The target is a HIT domain-containing protein.

Target sequence: MNYDDSNPFAKILRGELPCIKVAESDAALAFMDLMPQADGHLLVVPKEAAVEIFELSDASTVACMRMTQKLAIAVRAALRPDGVFIGQFNGAAAGQTVPHVHFHVIPRWEGQPLRMHAREVADAATLEALAARIRNHWRAPADGANAEDDATGHAP

Starting binder sequence: SRLSFTEEEREALEELFRQAEKYYDRYEALEEANDGSEDTEEEMAEALRMYQKYILKFYELYYYLLKKKQQ

Here is the predicted structure of the unmutated complex.
């Protein structure tokens, strides 16, 4: 699969286009979908250039899925949906539109049908407000977990 | 607000969105009526290609408008 680096996600990753950013790690970037299926719909993209998941390295796949999980948790806390849909599409027939791997996190409410494409043009101010709410619940994983409570280190 | 689109900008985005929806609806109609012929499958592939074209144009314009408003 030939990667076309003129796609909009490649331009975002190079800093040529802005995005409504939610989170970033060494290997992945997350931002609001401009054609959301629901309030809070966001995308997680690897920084590695790959069109479909079949070309994505194992390391980037793990990094994207870790960020996707943490953002799904943040979305649930921030927006209180009835459920969260997580998906990734490969090829036009499956619903892929941008030829750069991206993982969807889509909050869901009862009575709202799941669709493969956006319902309406999203207002940028609304997207920024939703992104701010999600960012407030984003937490980087705690590496090296607390062992003991450090309170013992302060004894006089 | 600084992130509000003008009426002209919104209309341009909505036109690209309508074009994308038109081709996706065409694809769905062809899929539902699909008789397995090569002609029908070619029409389905073309409809998806046009859908993708307009989706990409939509994203490019939207991101460009975001860039313009941040400057």
């Amino acid at each position: 699969m030939n990667y076309d680096d003129s796609n909009p996600f490649a331009k975002i990753l190079r800093g040529e286009l802005p995005c409504i950013k939610v989170a970033e790690s060494d290997a992945a970037l997350a931002f609001m979908d401009l054609m959301p299926q629901a309030d809070g719909h966001l995308l997680v993209v690897p920084k590695e250039a790959a069109v479909e998941i079949f070309e994505l390295s194992d390391a980037s796949t793990v990094a994207c899925m870790r960020m996707t999980q943490k953002l799904a948790i943040a979305v649930r806390a921030a927006l209180r949906p009835d459920g969260v849909f997580i998906g990734q599409f490969n090829g036009a027939a499956a619903g892929q539109t941008v030829p750069h791997v991206h993982f969807h996190v889509i909050p869901r409410w009862e009575g709202q049908p799941l669709r493969m494409h956006a319902r309406e043009v999203a207002d940028a101010a609304t997207l920024e407000a939703l992104a701010a709410r999600i960012r407030n619940h984003w937490r980087a994983p705690a590496d090296g977990a607390n062992a003991e409570d450090d309170a013992t280190g302060h004894a006089p | 607000s600084r992130l509000s689109f003008t009426e002209e900008e919104r209309e341009a985005l909505e036109e690209l969105f309508r074009q994308a929806e038109k081709y996706y609806d065409r694809y769905e109609a062809l899929e539902e009526a699909n008789d397995g012929s090569e002609d029908t499958e070619e029409e389905m592939a073309e409809a998806l290609r046009m859908y993708q074209k307009y989706i990409l144009k939509f994203y490019e314009l939207y991101y460009y408008l975001l860039k313009k408003k941040q400057q």

Every structure and every effect on binding described here is a computer prediction, not a measurement.

## Step 1: E21D and L56F

What E21D and L56F produce is essentially unaltered predicted binding, so the template (the best design so far) remains the starting binder. Binder L56, in helix 2, rests against target P8 and V98; the larger phenylalanine reaches target S6, N7, P8 and P99, and the pose shifts. Position 21, in helix 1, only grazes the target with either acid.

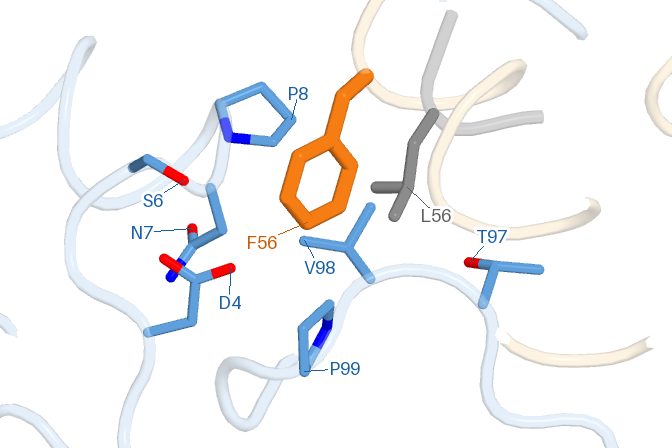
L56F near target P8, V98 and P99, with the old side chain gray, the new one orange and target residues blue. Here and below, any dashes link polar atoms that lie close in one sampled model; only those that persist from model to model count as bonds in the text.

## Step 2: F5D

In the presence of F5D, predicted binding appears diminished, and the change is dropped. F5, in the binder's N-terminal loop, lies against target A124, whereas aspartate finds no steady partner. Binder L13 also loses target V121, so a charge here may unsettle nearby nonpolar packing.

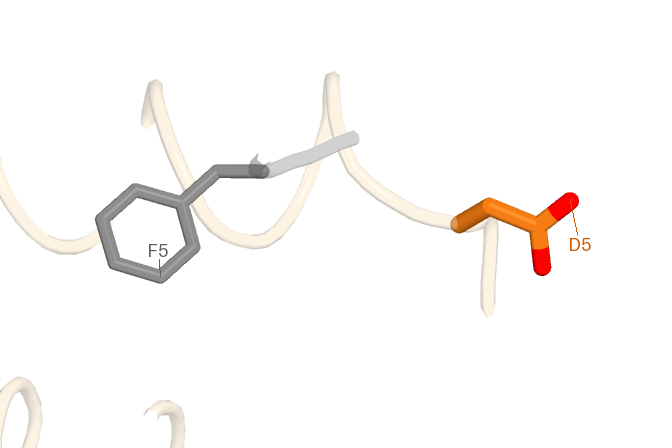
F5D, with the old binder laid onto the new pose and no target residue close enough to be drawn.

## Step 3: L56Y and Y64H

The variant with L56Y and Y64H is predicted to bind about as strongly as the template, which stays. Tyrosine 56 gives up target V98 but reaches S6, N7 and P99 and hydrogen-bonds to D4, perhaps an even trade. Binder Y64 only brushes target L17, so histidine has little to lose.

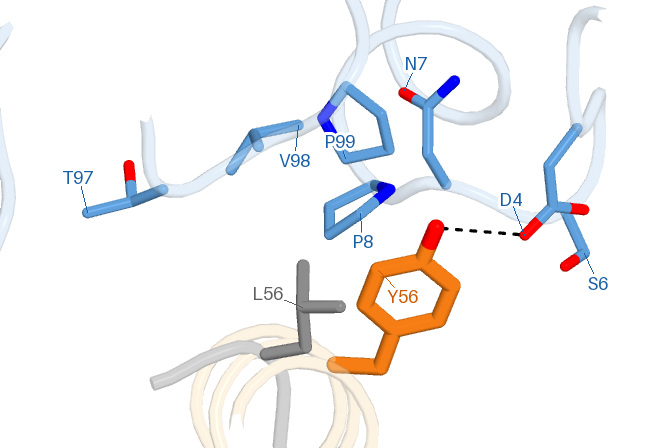
L56Y beside target D4, S6, N7, P8 and P99.

## Step 4: F17Y and E21R

Together, F17Y and E21R produce far weaker predicted binding, and both are discarded. Binder F17, in helix 1, meets target M35, A118 and R119. Tyrosine loses R119 and hydrogen-bonds to the A118 backbone, while arginine 21 only skims target H117. Elsewhere, binder Y59 loses its hydrogen bond to target D33. Neither change can be blamed alone.

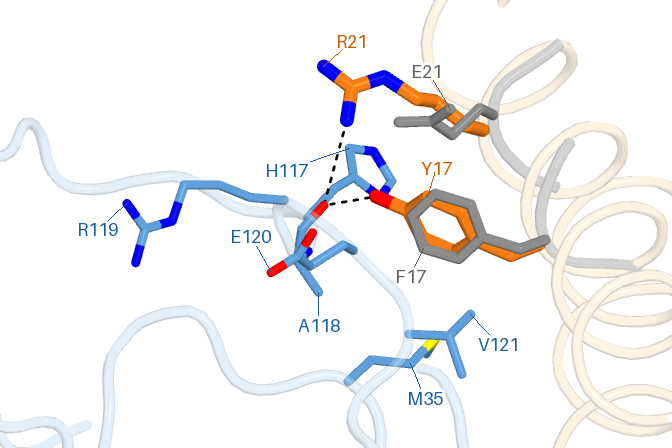
F17Y and E21R near target M35, H117, A118 and R119.

## Step 5: Y59V

With Y59V, modelled binding appears unaffected, and the template stands. Binder Y59, in helix 2, hydrogen-bonds to target D33 and touches L34, M35 and V98; valine meets only target P8. The contacts do not explain why so much can be lost at so little cost.

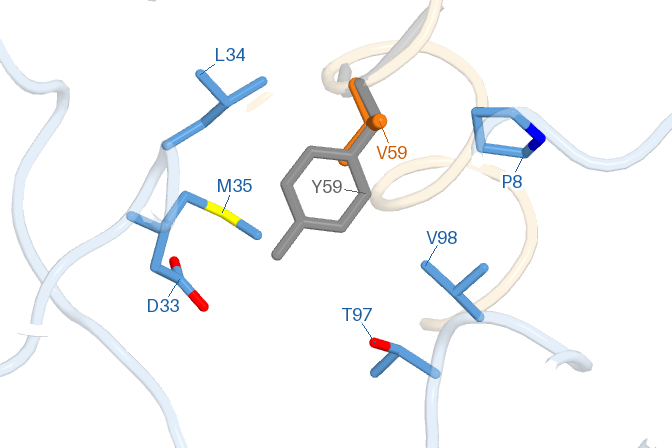
Y59V among target P8, D33, L34, M35 and V98.

## Step 6: Y63I and Q70R

The variant with Y63I and Q70R is predicted to bind far less strongly than the template and is rejected. Binder Y63 fills a nonpolar patch of target P8, I12, L17, C19 and L34, while binder Q70 touches target P18. The variant cannot be placed reliably on the target, so its contacts are unknown. Losing the broad ring is a plausible cause, although arginine may contribute.

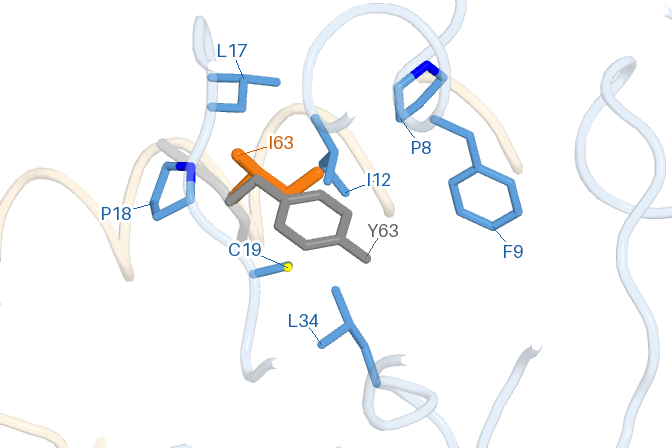
Y63I with target P8, I12, L17, C19 and L34.

## Step 7: S1K and L56T

What S1K and L56T produce is weaker predicted binding, so neither is kept. Binder position 1 has no steady contact before or after. Threonine 56, shorter and more polar than leucine, loses target V98 and scarcely reaches P8, and the pose shifts. Poorer filling of this nonpolar spot is the likelier cause.

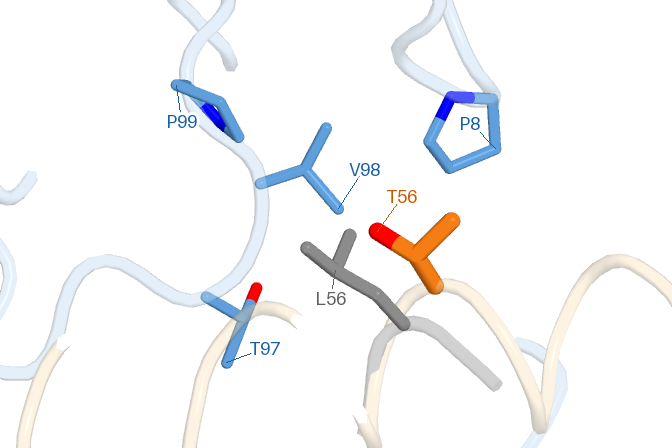
L56T near target P8, V98 and P99.

## Step 8: Q52K

In the presence of Q52K, computed binding appears diminished, and the template is retained. Binder Q52, in helix 2, leans on target A92 and hydrogen-bonds to the Q96 backbone. Lysine only brushes both, and the lost bond may account for some of the cost.

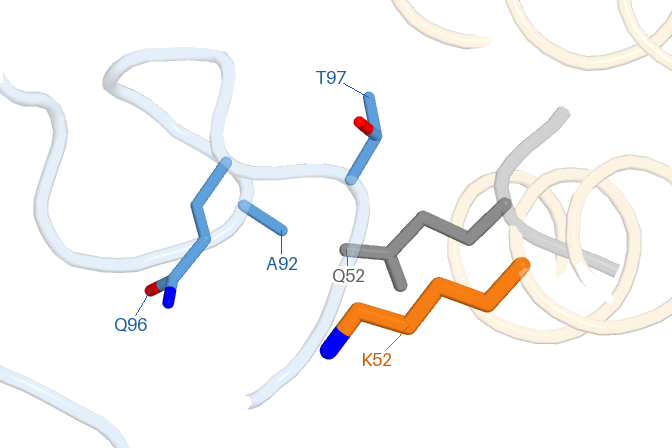
Q52K beside target A92, Q96 and T97.

## Step 9: F5L

The F5L variant is predicted to bind more strongly than the template and replaces it. Leucine gives up the ring's contact with target A124 and only skims V121, A122 and D123, while binder L66 moves from target I20 to L34. These contacts do not explain the gain, though the contrast with aspartate suggests a preference for a modest nonpolar side chain.

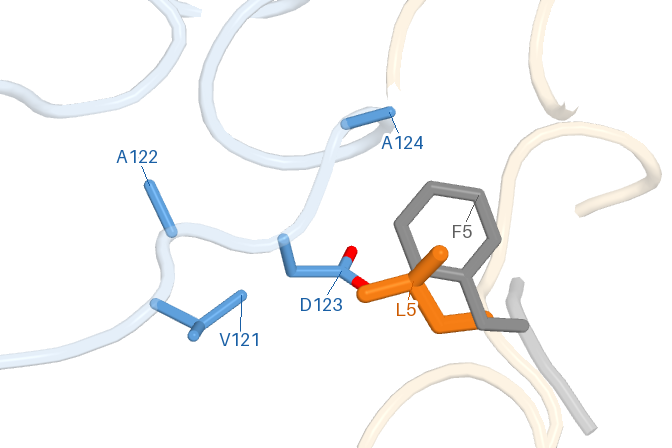
F5L near target V121, A122, D123 and A124.

## Step 10: S4A and I55L

The pair S4A and I55L produces weaker predicted binding and is set aside. Binder position 4 just grazes target D123 either way. In helix 2, I55 touches target M35 and T97, but leucine keeps only T97. The two side chains differ only in branching, so shape probably matters here.

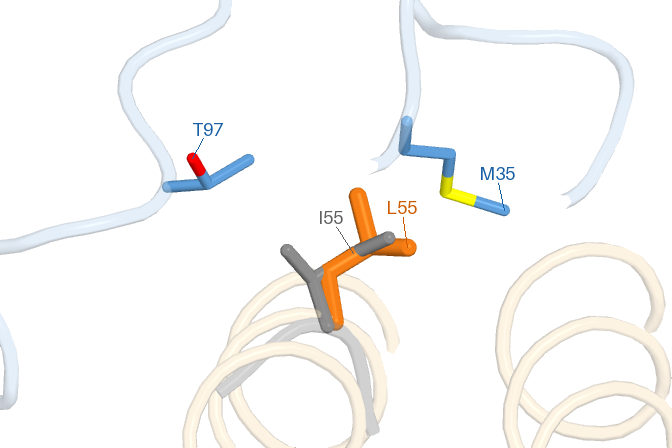
I55L with target M35 and T97.

## Step 11: L56A and Y64Q

With L56A and Y64Q, predicted binding appears greatly diminished, and both are dropped. In this template, binder L56 covers target P8, V98 and P99; alanine hardly reaches P8, and binder I55 and Y59 both lose target M35. Glutamine 64 gives up only a faint touch on target L17. As with threonine, too little bulk at 56 is the likely problem.

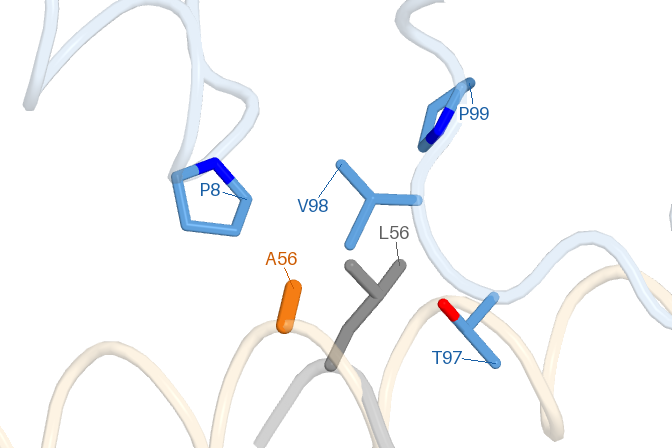
L56A near target P8, V98 and P99.

## Step 12: F17S and Q52R

The variant with F17S and Q52R is predicted to bind more strongly and becomes the template, alongside F5L. Serine 17 trades the ring's contacts with target M35, A118 and R119 for a hydrogen bond to the A118 backbone. Arginine 52 only brushes target Q96 and T97. Tyrosine 17 makes the same bond in step 4, so that bond is no ready explanation, and neither change can claim the credit.

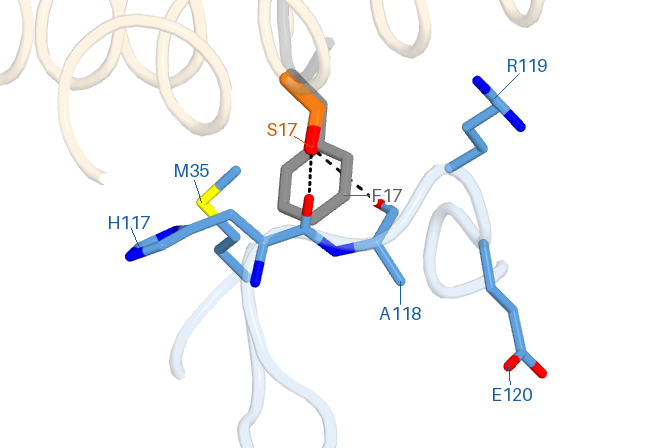
F17S near target M35, A118 and R119.

## Step 13: Y51F and Q70E

What Y51F and Q70E produce is roughly unaltered predicted binding, so the template stays. In helix 2, either ring at 51 meets target T97 and H117, suggesting that the hydroxyl is dispensable. Glutamate 70 touches target P18 as glutamine does.

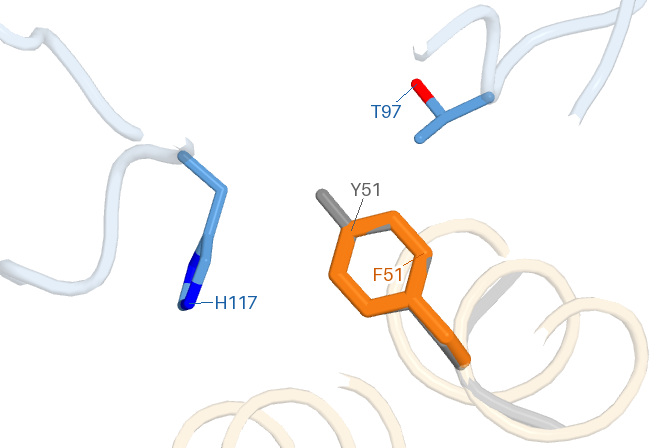
Y51F beside target T97 and H117.

## Step 14: E14L and Q70M

In the presence of E14L and Q70M, predicted binding appears enhanced, and both join the template. Binder E14, in helix 1, touches only target V121, whereas leucine lies along R119, E120 and V121. It also removes a negative charge near target E120. Methionine 70 keeps the contact with target P18. The wider footprint points toward leucine, but it is not tested alone.

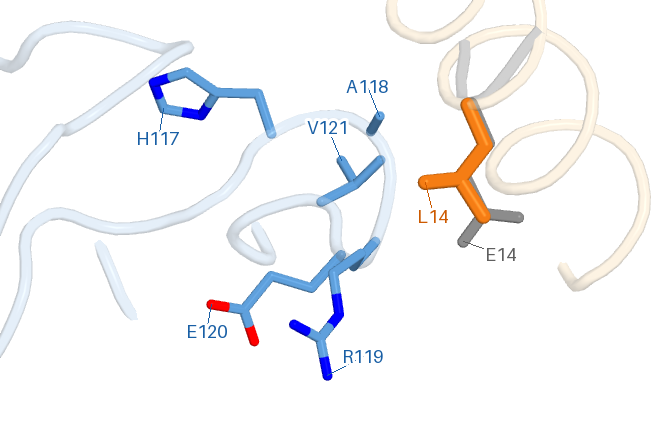
E14L alongside target R119, E120 and V121.

## Step 15: L56Y

The L56Y variant is predicted to bind far less strongly than the template and is rejected. Tyrosine keeps target P8 and P99 but loses V98, while binder R52 loses the backbone hydrogen bond it now makes to target T97. In step 3, with Y64H and an earlier template, tyrosine is tolerated and bonds to target D4; here that bond is absent. Room for a ring apparently depends on the rest of the design.

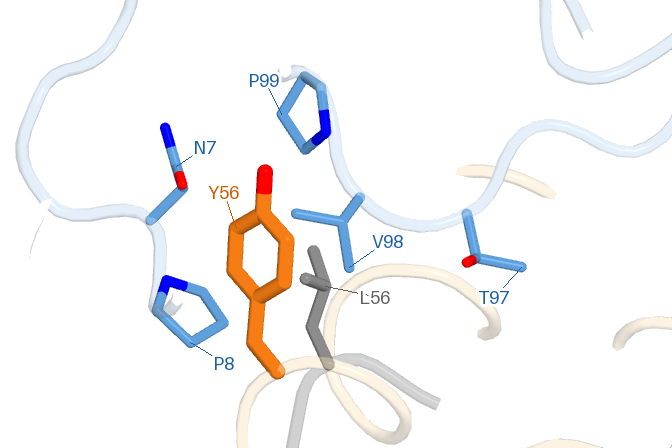
L56Y near target P8, T97, V98 and P99.

## Step 16: L3V and Y62F

Combined, L3V and Y62F produce weaker predicted binding, and neither is kept. Binder L3, in the N-terminal loop, touches target A124 and A125, which the shorter valine no longer holds. Binder Y62, in helix 2, hydrogen-bonds to the backbone of target A122 and A124; phenylalanine still meets L34 and V121 but lacks the hydroxyl for those bonds. Either loss could be responsible.

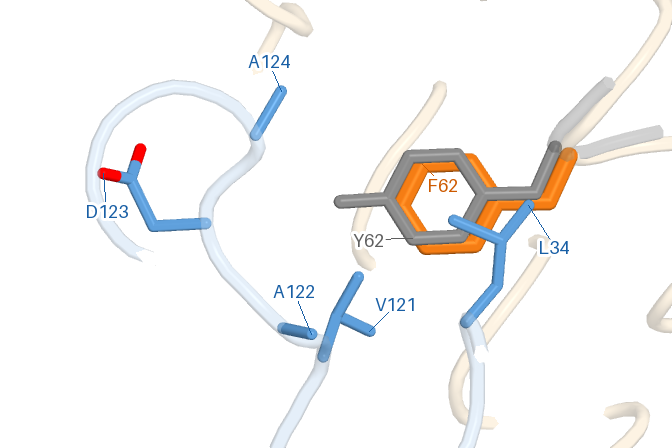
Y62F with target L34, V121, A122 and A124.

## Step 17: M70L

With M70L, modelled binding appears unaffected, and methionine stays. Both side chains rest on target P18, so this contact near the binder's C-terminus seems undemanding.

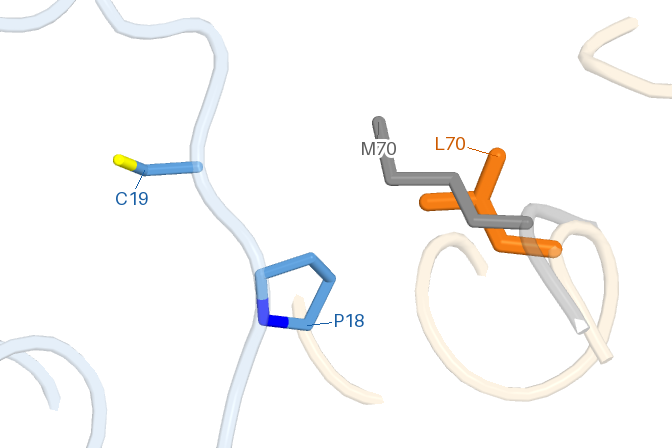
M70L beside target P18 and C19.

## The best design and what the predictions favor

The best design comes from step 14 and carries F5L, E14L, F17S, Q52R and Q70M. It is predicted to bind far more strongly than the starting binder, with a confidently modelled interface.

Final binder sequence: SRLSLTEEEREALLELSRQAEKYYDRYEALEEANDGSEDTEEEMAEALRMYRKYILKFYELYYYLLKKKMQ

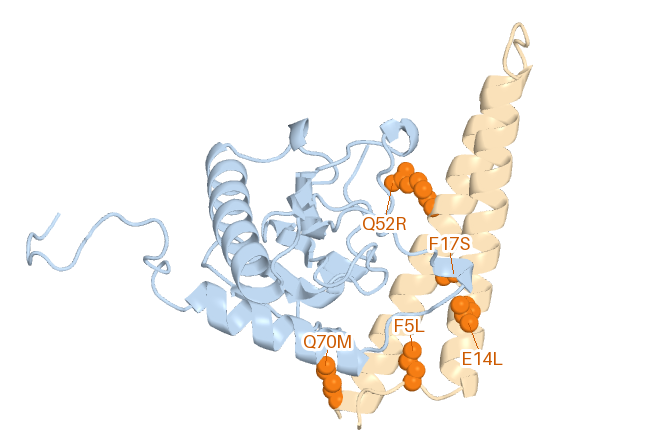
The final complex, with the target pale blue, the binder pale orange and side chains that differ from the start as orange spheres.

The predictions favor a largely nonpolar face on binder helix 2: isoleucine at 55 against target M35 and T97, leucine at 56 over target P8, V98 and P99, and an aromatic ring at 63 in the patch around target I12, L17 and L34. Hydrogen bonds to the target's backbone complete this face, from binder Y62 to A122 and A124 and, in the final model, from binder R52 to Q96 and T97. Along target R119 to A125, the favored design has leucines at binder positions 3, 5 and 14, with serine at 17. Many of these preferences come from paired changes and remain inferences.

Binder positions 51, 59 and 70 tolerate some substitution despite touching the target. The predictions disfavor aspartate at 5, lysine at 52, and small side chains at 56, where a ring is also risky. They caution as well against shortening L3, reshaping I55, removing the hydroxyl of Y62 or the ring of Y63, and pairing tyrosine 17 with arginine 21.